Interviewer: What surface does this nanobody cover on its target, an NAD(P)-binding domain-containing protein from an Armatimonadota bacterium?

Designer: Mostly loops, rich in glycine and proline, with parts of neighboring helices. Everything here, structures and shifts in binding alike, is computed and has no experimental confirmation.

Interviewer: The target sequence is: MNIGIIGSGNIGGTLGALWAGTGHHVLFGGRDQAKLGTLVSGISGDARFGTAADAAGFGEVILLAVPYTQTDAVLAEIGASLANKIVMDARNPYSASFSVIEMSAGVTAASELVAALPDSARVVKAFNTQPTQVLKEQNYLPEEQRIAIVIAGDSAEAKQVVAQLVTDAGFAPLDIGDLSAVALQEPGGPLYGVALPLDAARRALSSSQEHR

The starting nanobody is: QVQLVESGGGLVQPGGSLRLSCAASGSNFKYSNFGWYRQAPGKQRELVAHITFSGYTIYADSVKGRFTISRDNAKNTVYLQMNSLKPEDTAVYYCNELSAVPADEDGEYYDPKYSWGQGTQVTVSS

Predicted complex (target, then binder):
Amino acid sequence: MNIGIIGSGNIGGTLGALWAGTGHHVLFGGRDQAKLGTLVSGISGDARFGTAADAAGFGEVILLAVPYTQTDAVLAEIGASLANKIVMDARNPYSASFSVIEMSAGVTAASELVAALPDSARVVKAFNTQPTQVLKEQNYLPEEQRIAIVIAGDSAEAKQVVAQLVTDAGFAPLDIGDLSAVALQEPGGPLYGVALPLDAARRALSSSQEHR
Amino acid sequence: QVQLVESGGGLVQPGGSLRLSCAASGSNFKYSNFGWYRQAPGKQRELVAHITFSGYTIYADSVKGRFTISRDNAKNTVYLQMNSLKPEDTAVYYCNELSAVPADEDGEYYDPKYSWGQGTQVTVSS
């Protein structure tokens, strides 16, 4: 499948390399072409690079892995071209000083993204909960031991595509429902930063408690 | 430059209690999640307990009801209260921190990242 990666930091670079290694076609989009060329030169499989517009046009699925504070600039450039695409939102709402940005009641980073995209874009929150160390070092586990990757989205079809990409990267998809549930996986939620196999992650979610 | 220093380990009889502490420095403590992991000889490191910066807690099934994780943001310290200790709780206990940090080389990307302490030995033996 054709995958556009917007944001070639640790998360985007790691996932793009994993998907290229499993037979997907990956295009990294960004402004620093020399940095992208270096990244791609180290990847086995079909990995290419270009502009953010190139990645948005190329991908059937788009990974949005930019810093949260850069979202507006990215969408000003390519937001309209995400019409009819599946958009994997890997961003976390951190400020430039690494504080968690306070959201209005009922607002999440994912719900802001939905509001900023064409109505035909299908957003799936995914790949925001695990550090790069997990993605790089624990992608080879036997199926029953695979680390859970939380996904949430309003389109069942889009979630099936993303669940396959989670599986192809060497992880187990944990579908927690619609985008109304994304606070469970964004920073401060009970699923953020929890590296557990699928069944253990389900039990932890159902039994999680808020204690002070 | 996050540094995590565990303390409070030691030798204890079955049924006893210990309280582990993890002092964090260089950490954005207020917005960080913390966890306790343990590793017995010849076994993989496993999650014991996890606490989010908003106060949600998660426990491994094997310690649920016996162990309590807590945090003190004023002291930049995380605790693990371990009660009703069993020989199978014998392990090195590691504190970890998960926070947003710059990507290593250019600082332009903010990924979740683990930082680990050096560990403290807990031995439960008659």

Numbering runs sequentially along each chain, without an antibody scheme. Each mutant is compared with the reference, the best design so far. What do Tyr109→Asp, Tyr110→Pro and Pro112→Phe do in the binder's CDR3?

Designer: Both tyrosines rest against target Pro67, and Pro112 against target Gln130 and Pro131. The modelled interface improves, making this the reference. Asp109 hydrogen-bonds to the backbone of target Gly9 and Asn10, Pro110 retains Pro67, and Phe112 spreads across target Asn128 through Pro131 and Tyr192. Broader packing and new polar bonds may both contribute.

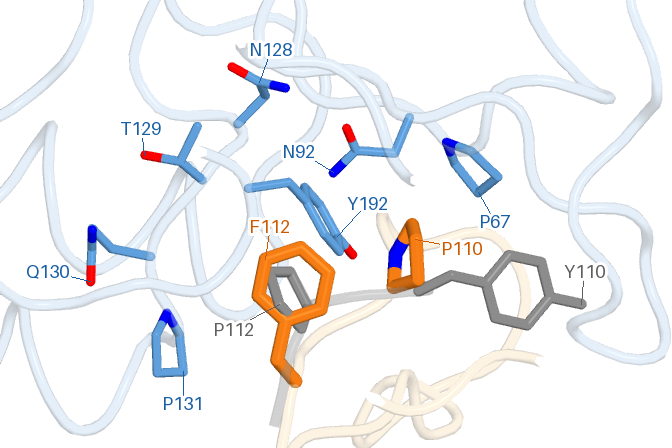
Pro112→Phe and Tyr110→Pro near target Pro67, Pro131 and Tyr192, with old side chains gray, new ones orange and target residues blue. Each close-up shows one of several predicted models, with close polar atoms joined by dashes; only those that persist from model to model count as bonds in the text.

Interviewer: What about Tyr31→Glu in CDR1, with Phe53→Ile and Ser54→Ile in CDR2?

Designer: Tyr31 touches target Ser99 and Val100, Phe53 covers target Val100, Pro187 and Gly188, and Ser54 bonds to Gly188's backbone. The calculation has no preference, so the reference stays. Glu31 gains a backbone bond to Val100 while Ile54 loses Ser54's, possibly an even trade.

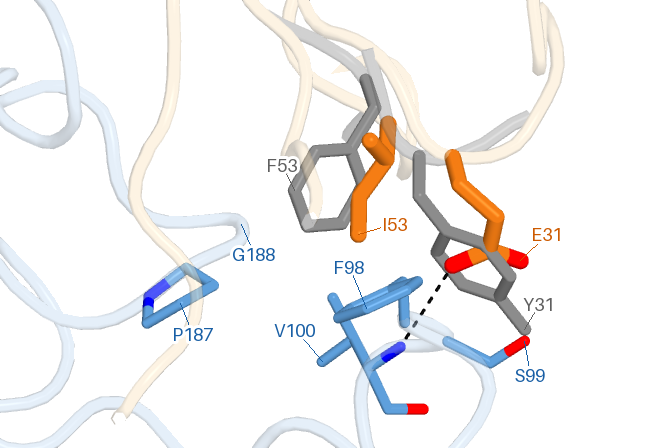
Phe53→Ile and Tyr31→Glu beside target Ser99, Val100 and Gly188.

Interviewer: And Phe53→Glu with Ala103→Leu?

Designer: Phe53 covers that same patch, while Ala103 in CDR3 grazes target Asn10. This mutant is disfavored by the calculation. Leu103 reaches Asn10, but Glu53 keeps only target Gly188. A carboxylate probably suits this nonpolar spot poorly.

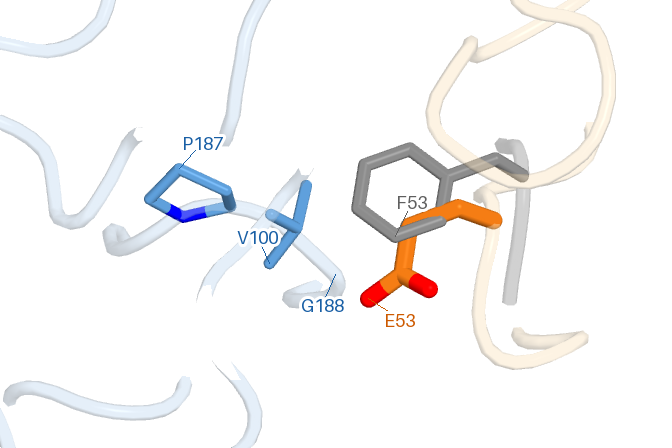
Phe53→Glu beside target Val100, Pro187 and Gly188.

Interviewer: How do Ser54→Asn, Leu98→Gln and Phe112→Ile fare?

Designer: Ser54 bonds to target Gly188, CDR3's Leu98 meets target Gly193, and Phe112 lies along the target's Pro131 loop. The modelled interface holds level, and none is kept. Asn54 drops the bond and Ile112 covers less, but Gln98 bonds to Gly193's backbone, perhaps compensating.

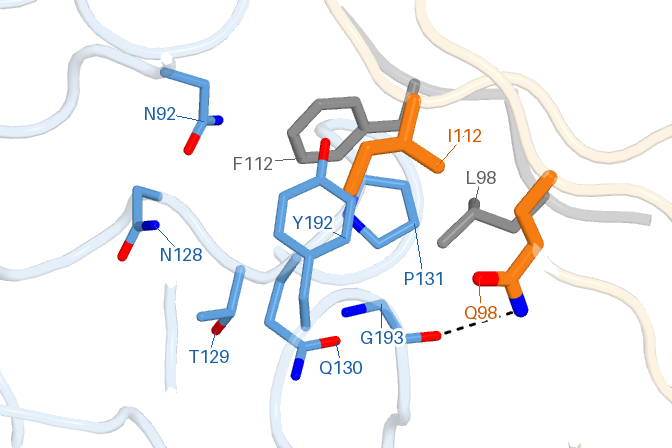
Phe112→Ile and Leu98→Gln near target Pro131, Tyr192 and Gly193.

Interviewer: Suppose the substitutions are Tyr56→Trp, Phe112→His and Tyr114→Trp.

Designer: Tyr56 in CDR2 lies on target Pro190 and bonds to target Arg212, while Phe112 and Tyr114 share target Pro131. The modelled interface deteriorates. Trp114 adds target Val134, but Trp56 loses the Arg212 bond. His112 bonds to target Asn92 and Tyr192 while leaving Asn128 through Gln130, so polar bonds may not repay the lost packing.

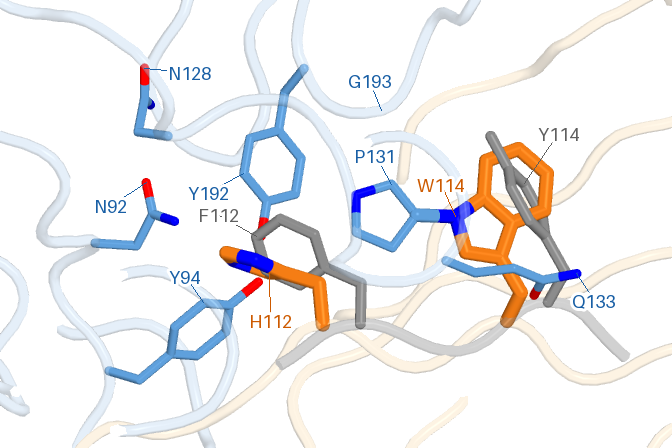
Phe112→His and Tyr114→Trp around target Asn92, Pro131 and Tyr192.

Interviewer: What happens with Gly107→Thr and Asp111→Tyr in CDR3?

Designer: Gly107 skims target Gln70, and Asp111 hydrogen-bonds to target Asn10 and Thr132. The calculation disfavors the pair. Neither new residue makes firm contact, and losing the aspartate's bonds is the likeliest cost.

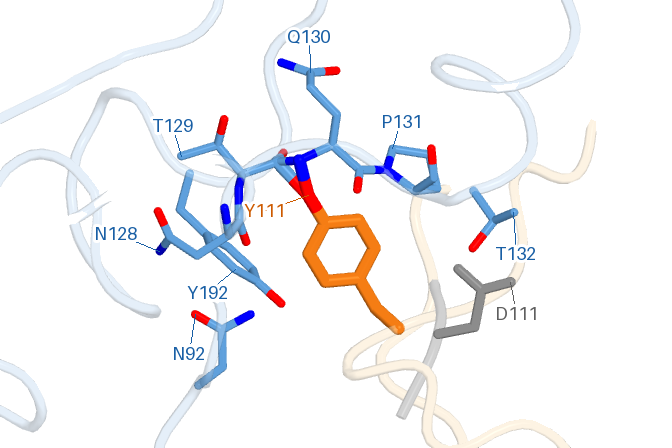
Asp111→Tyr near target Thr132 and Tyr192.

Interviewer: And Leu98→Asn with Asp111→Glu?

Designer: Leu98 sits against target Gly193, and Asp111 bridges target Asn10 and Thr132. Here the modelled interface deteriorates. Asn98 bonds to Gly193, and Glu111 keeps both partners but loses the bond to Thr132's backbone. The shorter acid may fit better, though Asn98 could share the blame.

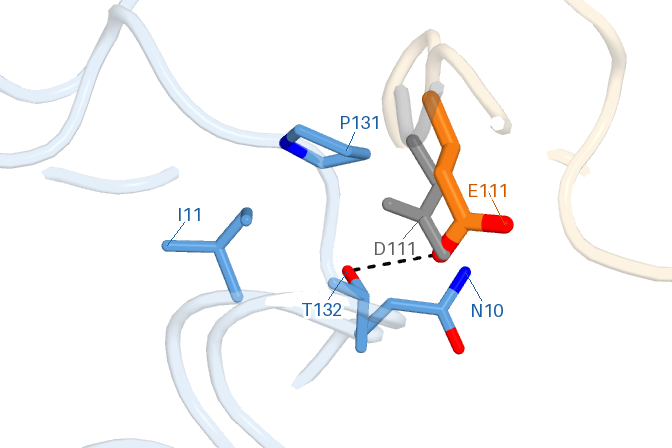
Asp111→Glu between target Asn10 and Thr132.

Interviewer: Where do Phe53→Tyr and Ala103→Val lead?

Designer: Phe53 lies over target Val100, Pro187 and Gly188, and Ala103 hardly reaches the target. The calculation rates this a tie, leaving the reference in place. Tyr53 adds a bond to Pro187's backbone, and Val103 meets target Pro67 and Phe98. The contacts don't explain why nothing is gained.

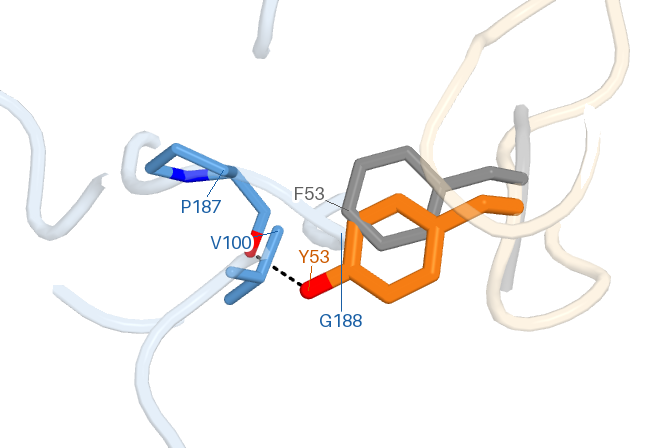
Phe53→Tyr against target Val100, Pro187 and Gly188.

Interviewer: What of His50→Gly and Thr52→Trp in CDR2?

Designer: His50 leans on target Val194, and Thr52 brushes target Gly188 through Pro190. These are disfavored by the calculation. Trp52 reaches Pro190 and Val194 and bonds to target Tyr192's backbone, but Gly50 has no stable contact and binder Ile58 leaves Val194. The bulky ring may be a poor replacement for that packing.

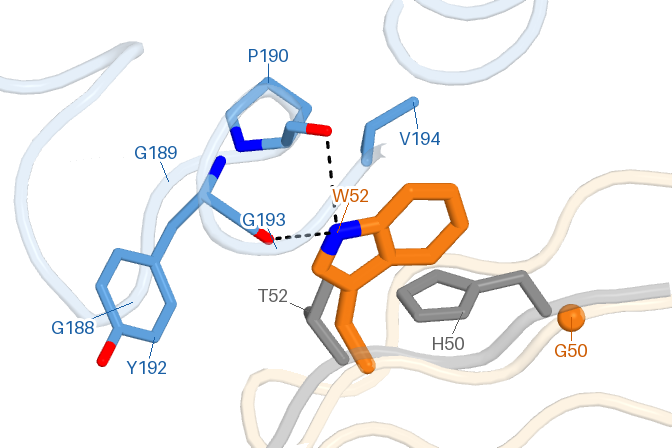
Thr52→Trp and His50→Gly near target Pro190, Tyr192 and Val194.

Interviewer: How about Glu108→Asp and Asp109→Tyr?

Designer: CDR3's Glu108 forms a salt bridge with target Lys35, and Asp109 bonds to the target's Gly9 and Asn10 backbone. The modelled interface is essentially unchanged, so neither stays. Asp108 switches to target Ser8's backbone, while Tyr109 packs against target Ile11 and Val66 and bonds to Ala90 and Asn92. One set of contacts seems to replace another.

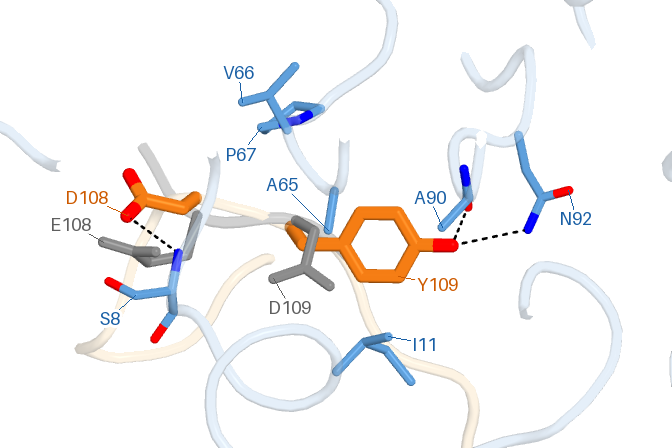
Asp109→Tyr and Glu108→Asp near target Ser8, Ile11 and Asn92.

Interviewer: And Tyr31→Asp with Phe53→Ile?

Designer: Both aromatics touch target Val100, with Tyr31 also on Ser99. The pair is favored by the calculation and joins the reference. Asp31 keeps both contacts and bonds to Val100's backbone, and binder Asn28 gains a bond to Ser99. Ile53 makes only faint contact, so I suspect the CDR1 bonds, though neither substitution appears alone.

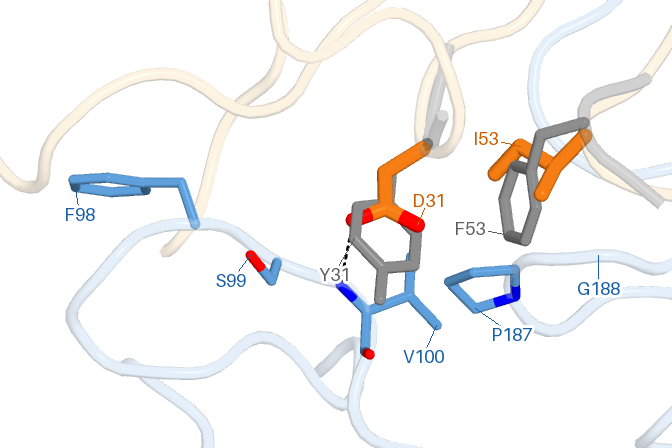
Phe53→Ile and Tyr31→Asp near target Ser99, Val100 and Pro187.

Interviewer: What follows from Thr52→Ile, Ser54→Pro and Asp106→Leu?

Designer: Thr52 is loosely engaged, Ser54 bonds to target Gly188, and CDR3's Asp106 sits near the like charge of target Asp32. The modelled interface deteriorates sharply. Ile52 meets target Pro190 and Leu106 meets target Ser8, Gly9 and Lys35, but Pro54 loses the bond. Earlier mutants tolerate that loss, so proline may be distorting CDR2, or the other substitutions may be responsible.

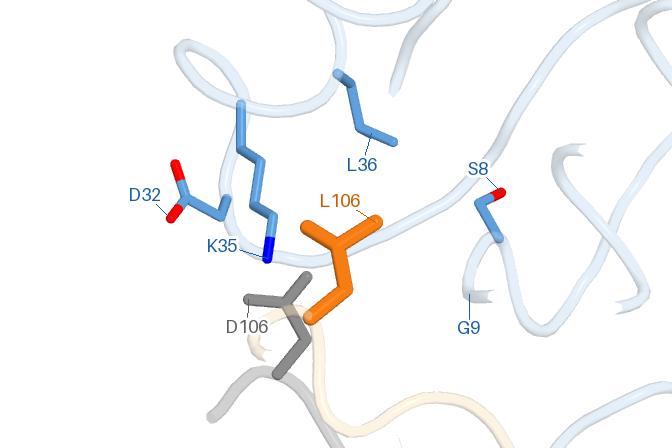
Asp106→Leu near target Ser8, Asp32 and Lys35.

Interviewer: Take Asp31→Ser, Asp109→His and Tyr114→Leu.

Designer: Asp31 bonds to target Val100, Asp109 to the target backbone from Gly9 through Gly12, and Tyr114 touches target Pro131. The calculation disfavors this combination. Leu114 keeps Pro131, but Ser31 loosens and His109 trades its bonds for packing on target Ile11, Ala65 and Val66. Losing both aspartates' bonds together probably hurts.

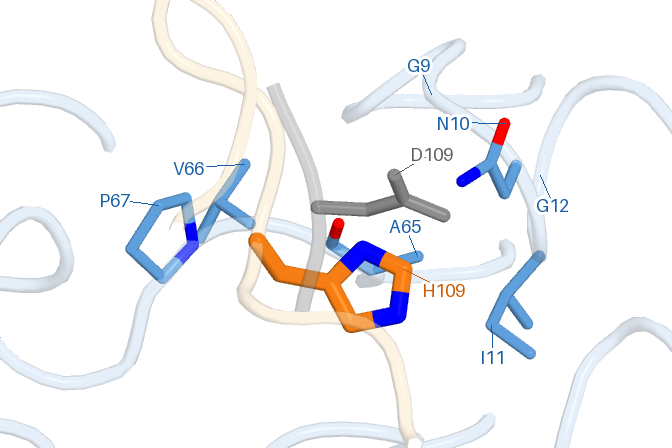
Asp109→His near target Gly9, Ile11 and Val66.

Interviewer: And Asp109→Tyr with Pro110→Ile?

Designer: Asp109 holds that glycine-rich loop, and Pro110 touches target Val66 and Pro67. The calculation is indifferent, and the reference stands. Tyr109 moves to Pro67, and Ile110 to target Tyr94 and Phe98. Nonpolar packing apparently can stand in for the aspartate's bonds.

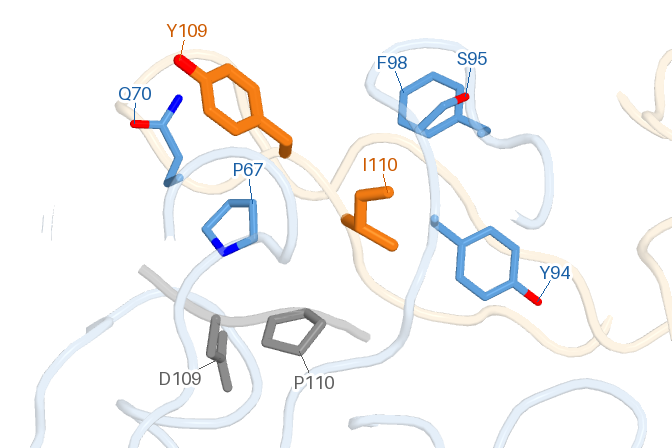
Asp109→Tyr and Pro110→Ile near target Pro67, Tyr94 and Phe98, with the old binder overlaid on the new pose.

Interviewer: What do Tyr56→Phe and Ala100→Pro change?

Designer: Tyr56 touches target Pro190 and Ser208 and bonds to Arg212, while CDR3's Ala100 meets target Tyr94 and Phe98. The modelled interface neither improves nor deteriorates, so neither is adopted. Pro100 keeps its neighbors and Phe56 loses Arg212, suggesting that the hydroxyl is dispensable.

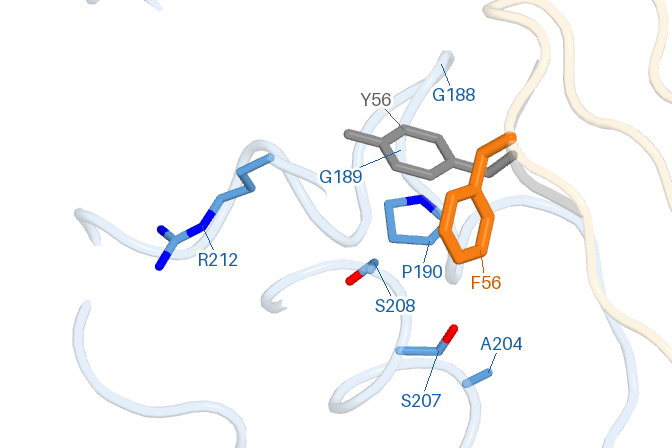
Tyr56→Phe near target Pro190, Ser208 and Arg212.

Interviewer: Consider Asp31→Asn, Tyr56→Trp and Phe112→His.

Designer: Asp31 engages target Ser99 and Val100, Tyr56 target Pro190 and Arg212, and Phe112 target Asn128 through Pro131. The mutant is disfavored by the calculation. Asn31 keeps its backbone bond, Trp56 loses Arg212, and His112 bonds to target Tyr192 while again leaving much of the loop. Trp56 and His112 always appear together, so their effects can't be separated.

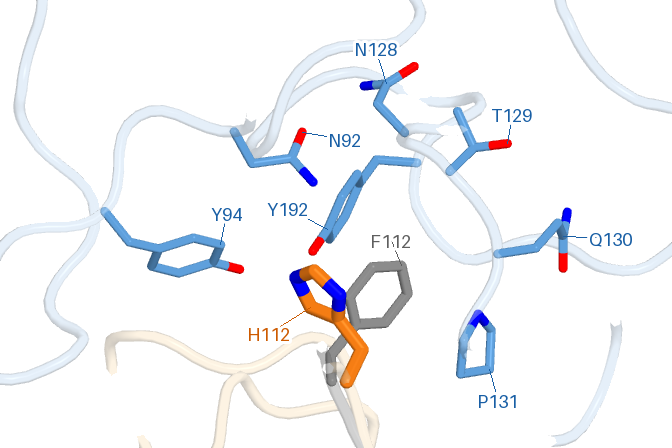
Phe112→His near target Tyr94, Pro131 and Tyr192.

Interviewer: And Thr52→Asn with Ala103→Glu?

Designer: Thr52 merely skirts target Gly188 through Pro190, and Ala103 target Phe98. With these, the modelled interface improves, and both are kept. Asn52 bonds to the backbone of Gly188 and Gly189, and Glu103 settles against target Gly9 and Asn10. Glycines leave their backbone accessible, which plausibly suits a small amide, though either substitution could supply the gain.

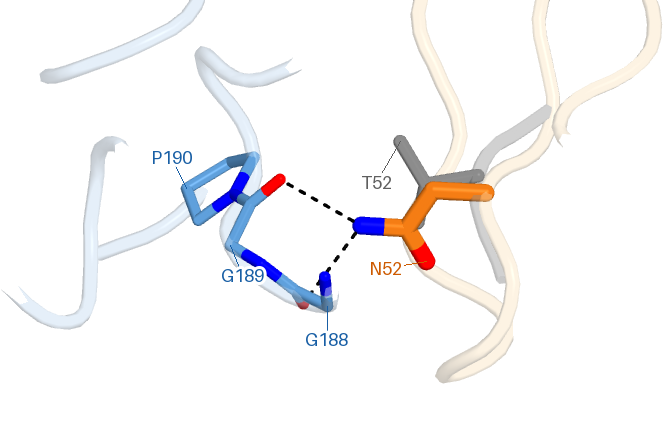
Thr52→Asn beside target Gly188, Gly189 and Pro190.

Interviewer: Which design is best overall?

Designer: That one, strongly favored by the calculation over the start, with a confidently predicted interface. It carries Tyr31→Asp, Thr52→Asn, Phe53→Ile, Ala103→Glu, Tyr109→Asp, Tyr110→Pro and Pro112→Phe.

Its sequence is: QVQLVESGGGLVQPGGSLRLSCAASGSNFKDSNFGWYRQAPGKQRELVAHINISGYTIYADSVKGRFTISRDNAKNTVYLQMNSLKPEDTAVYYCNELSAVPEDEDGEDPDFKYSWGQGTQVTVSS

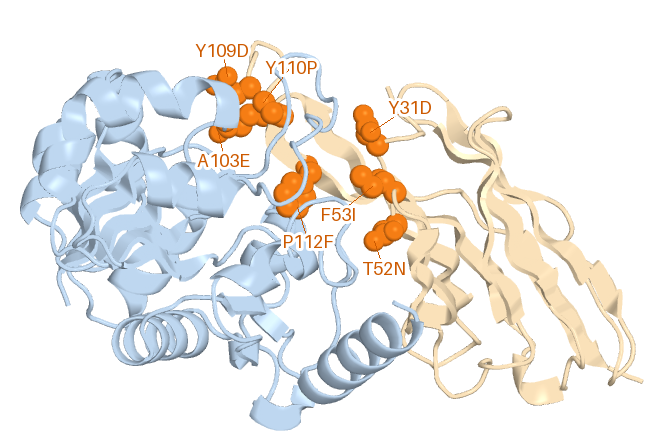
The whole final complex, with the target pale blue, the binder pale orange and side chains that differ from the start as orange spheres.

Interviewer: So what does this target want from a binder?

Designer: The predictions favor short polar side chains facing exposed target backbone: binder Asp31 at Val100, and Asn52 and Ser54 at the Gly188 loop. They favor keeping Asp111 beside target Asn10. Position 109 is more permissive, accepting aspartate or tyrosine, and Asp109's backbone bonds are absent from the final model.

Around those bonds they favor packing: Phe112 over target Pro131 and Tyr192, a tyrosine or phenylalanine at 56 on target Pro190, a largely nonpolar residue at 53 by target Val100, and His50 on target Val194.

They lean against glutamate at 53, tryptophan or isoleucine at 52, proline at 54, replacing Asp111, and pairing Trp56 with His112. Every mutant combines substitutions, so each of these preferences is an inference.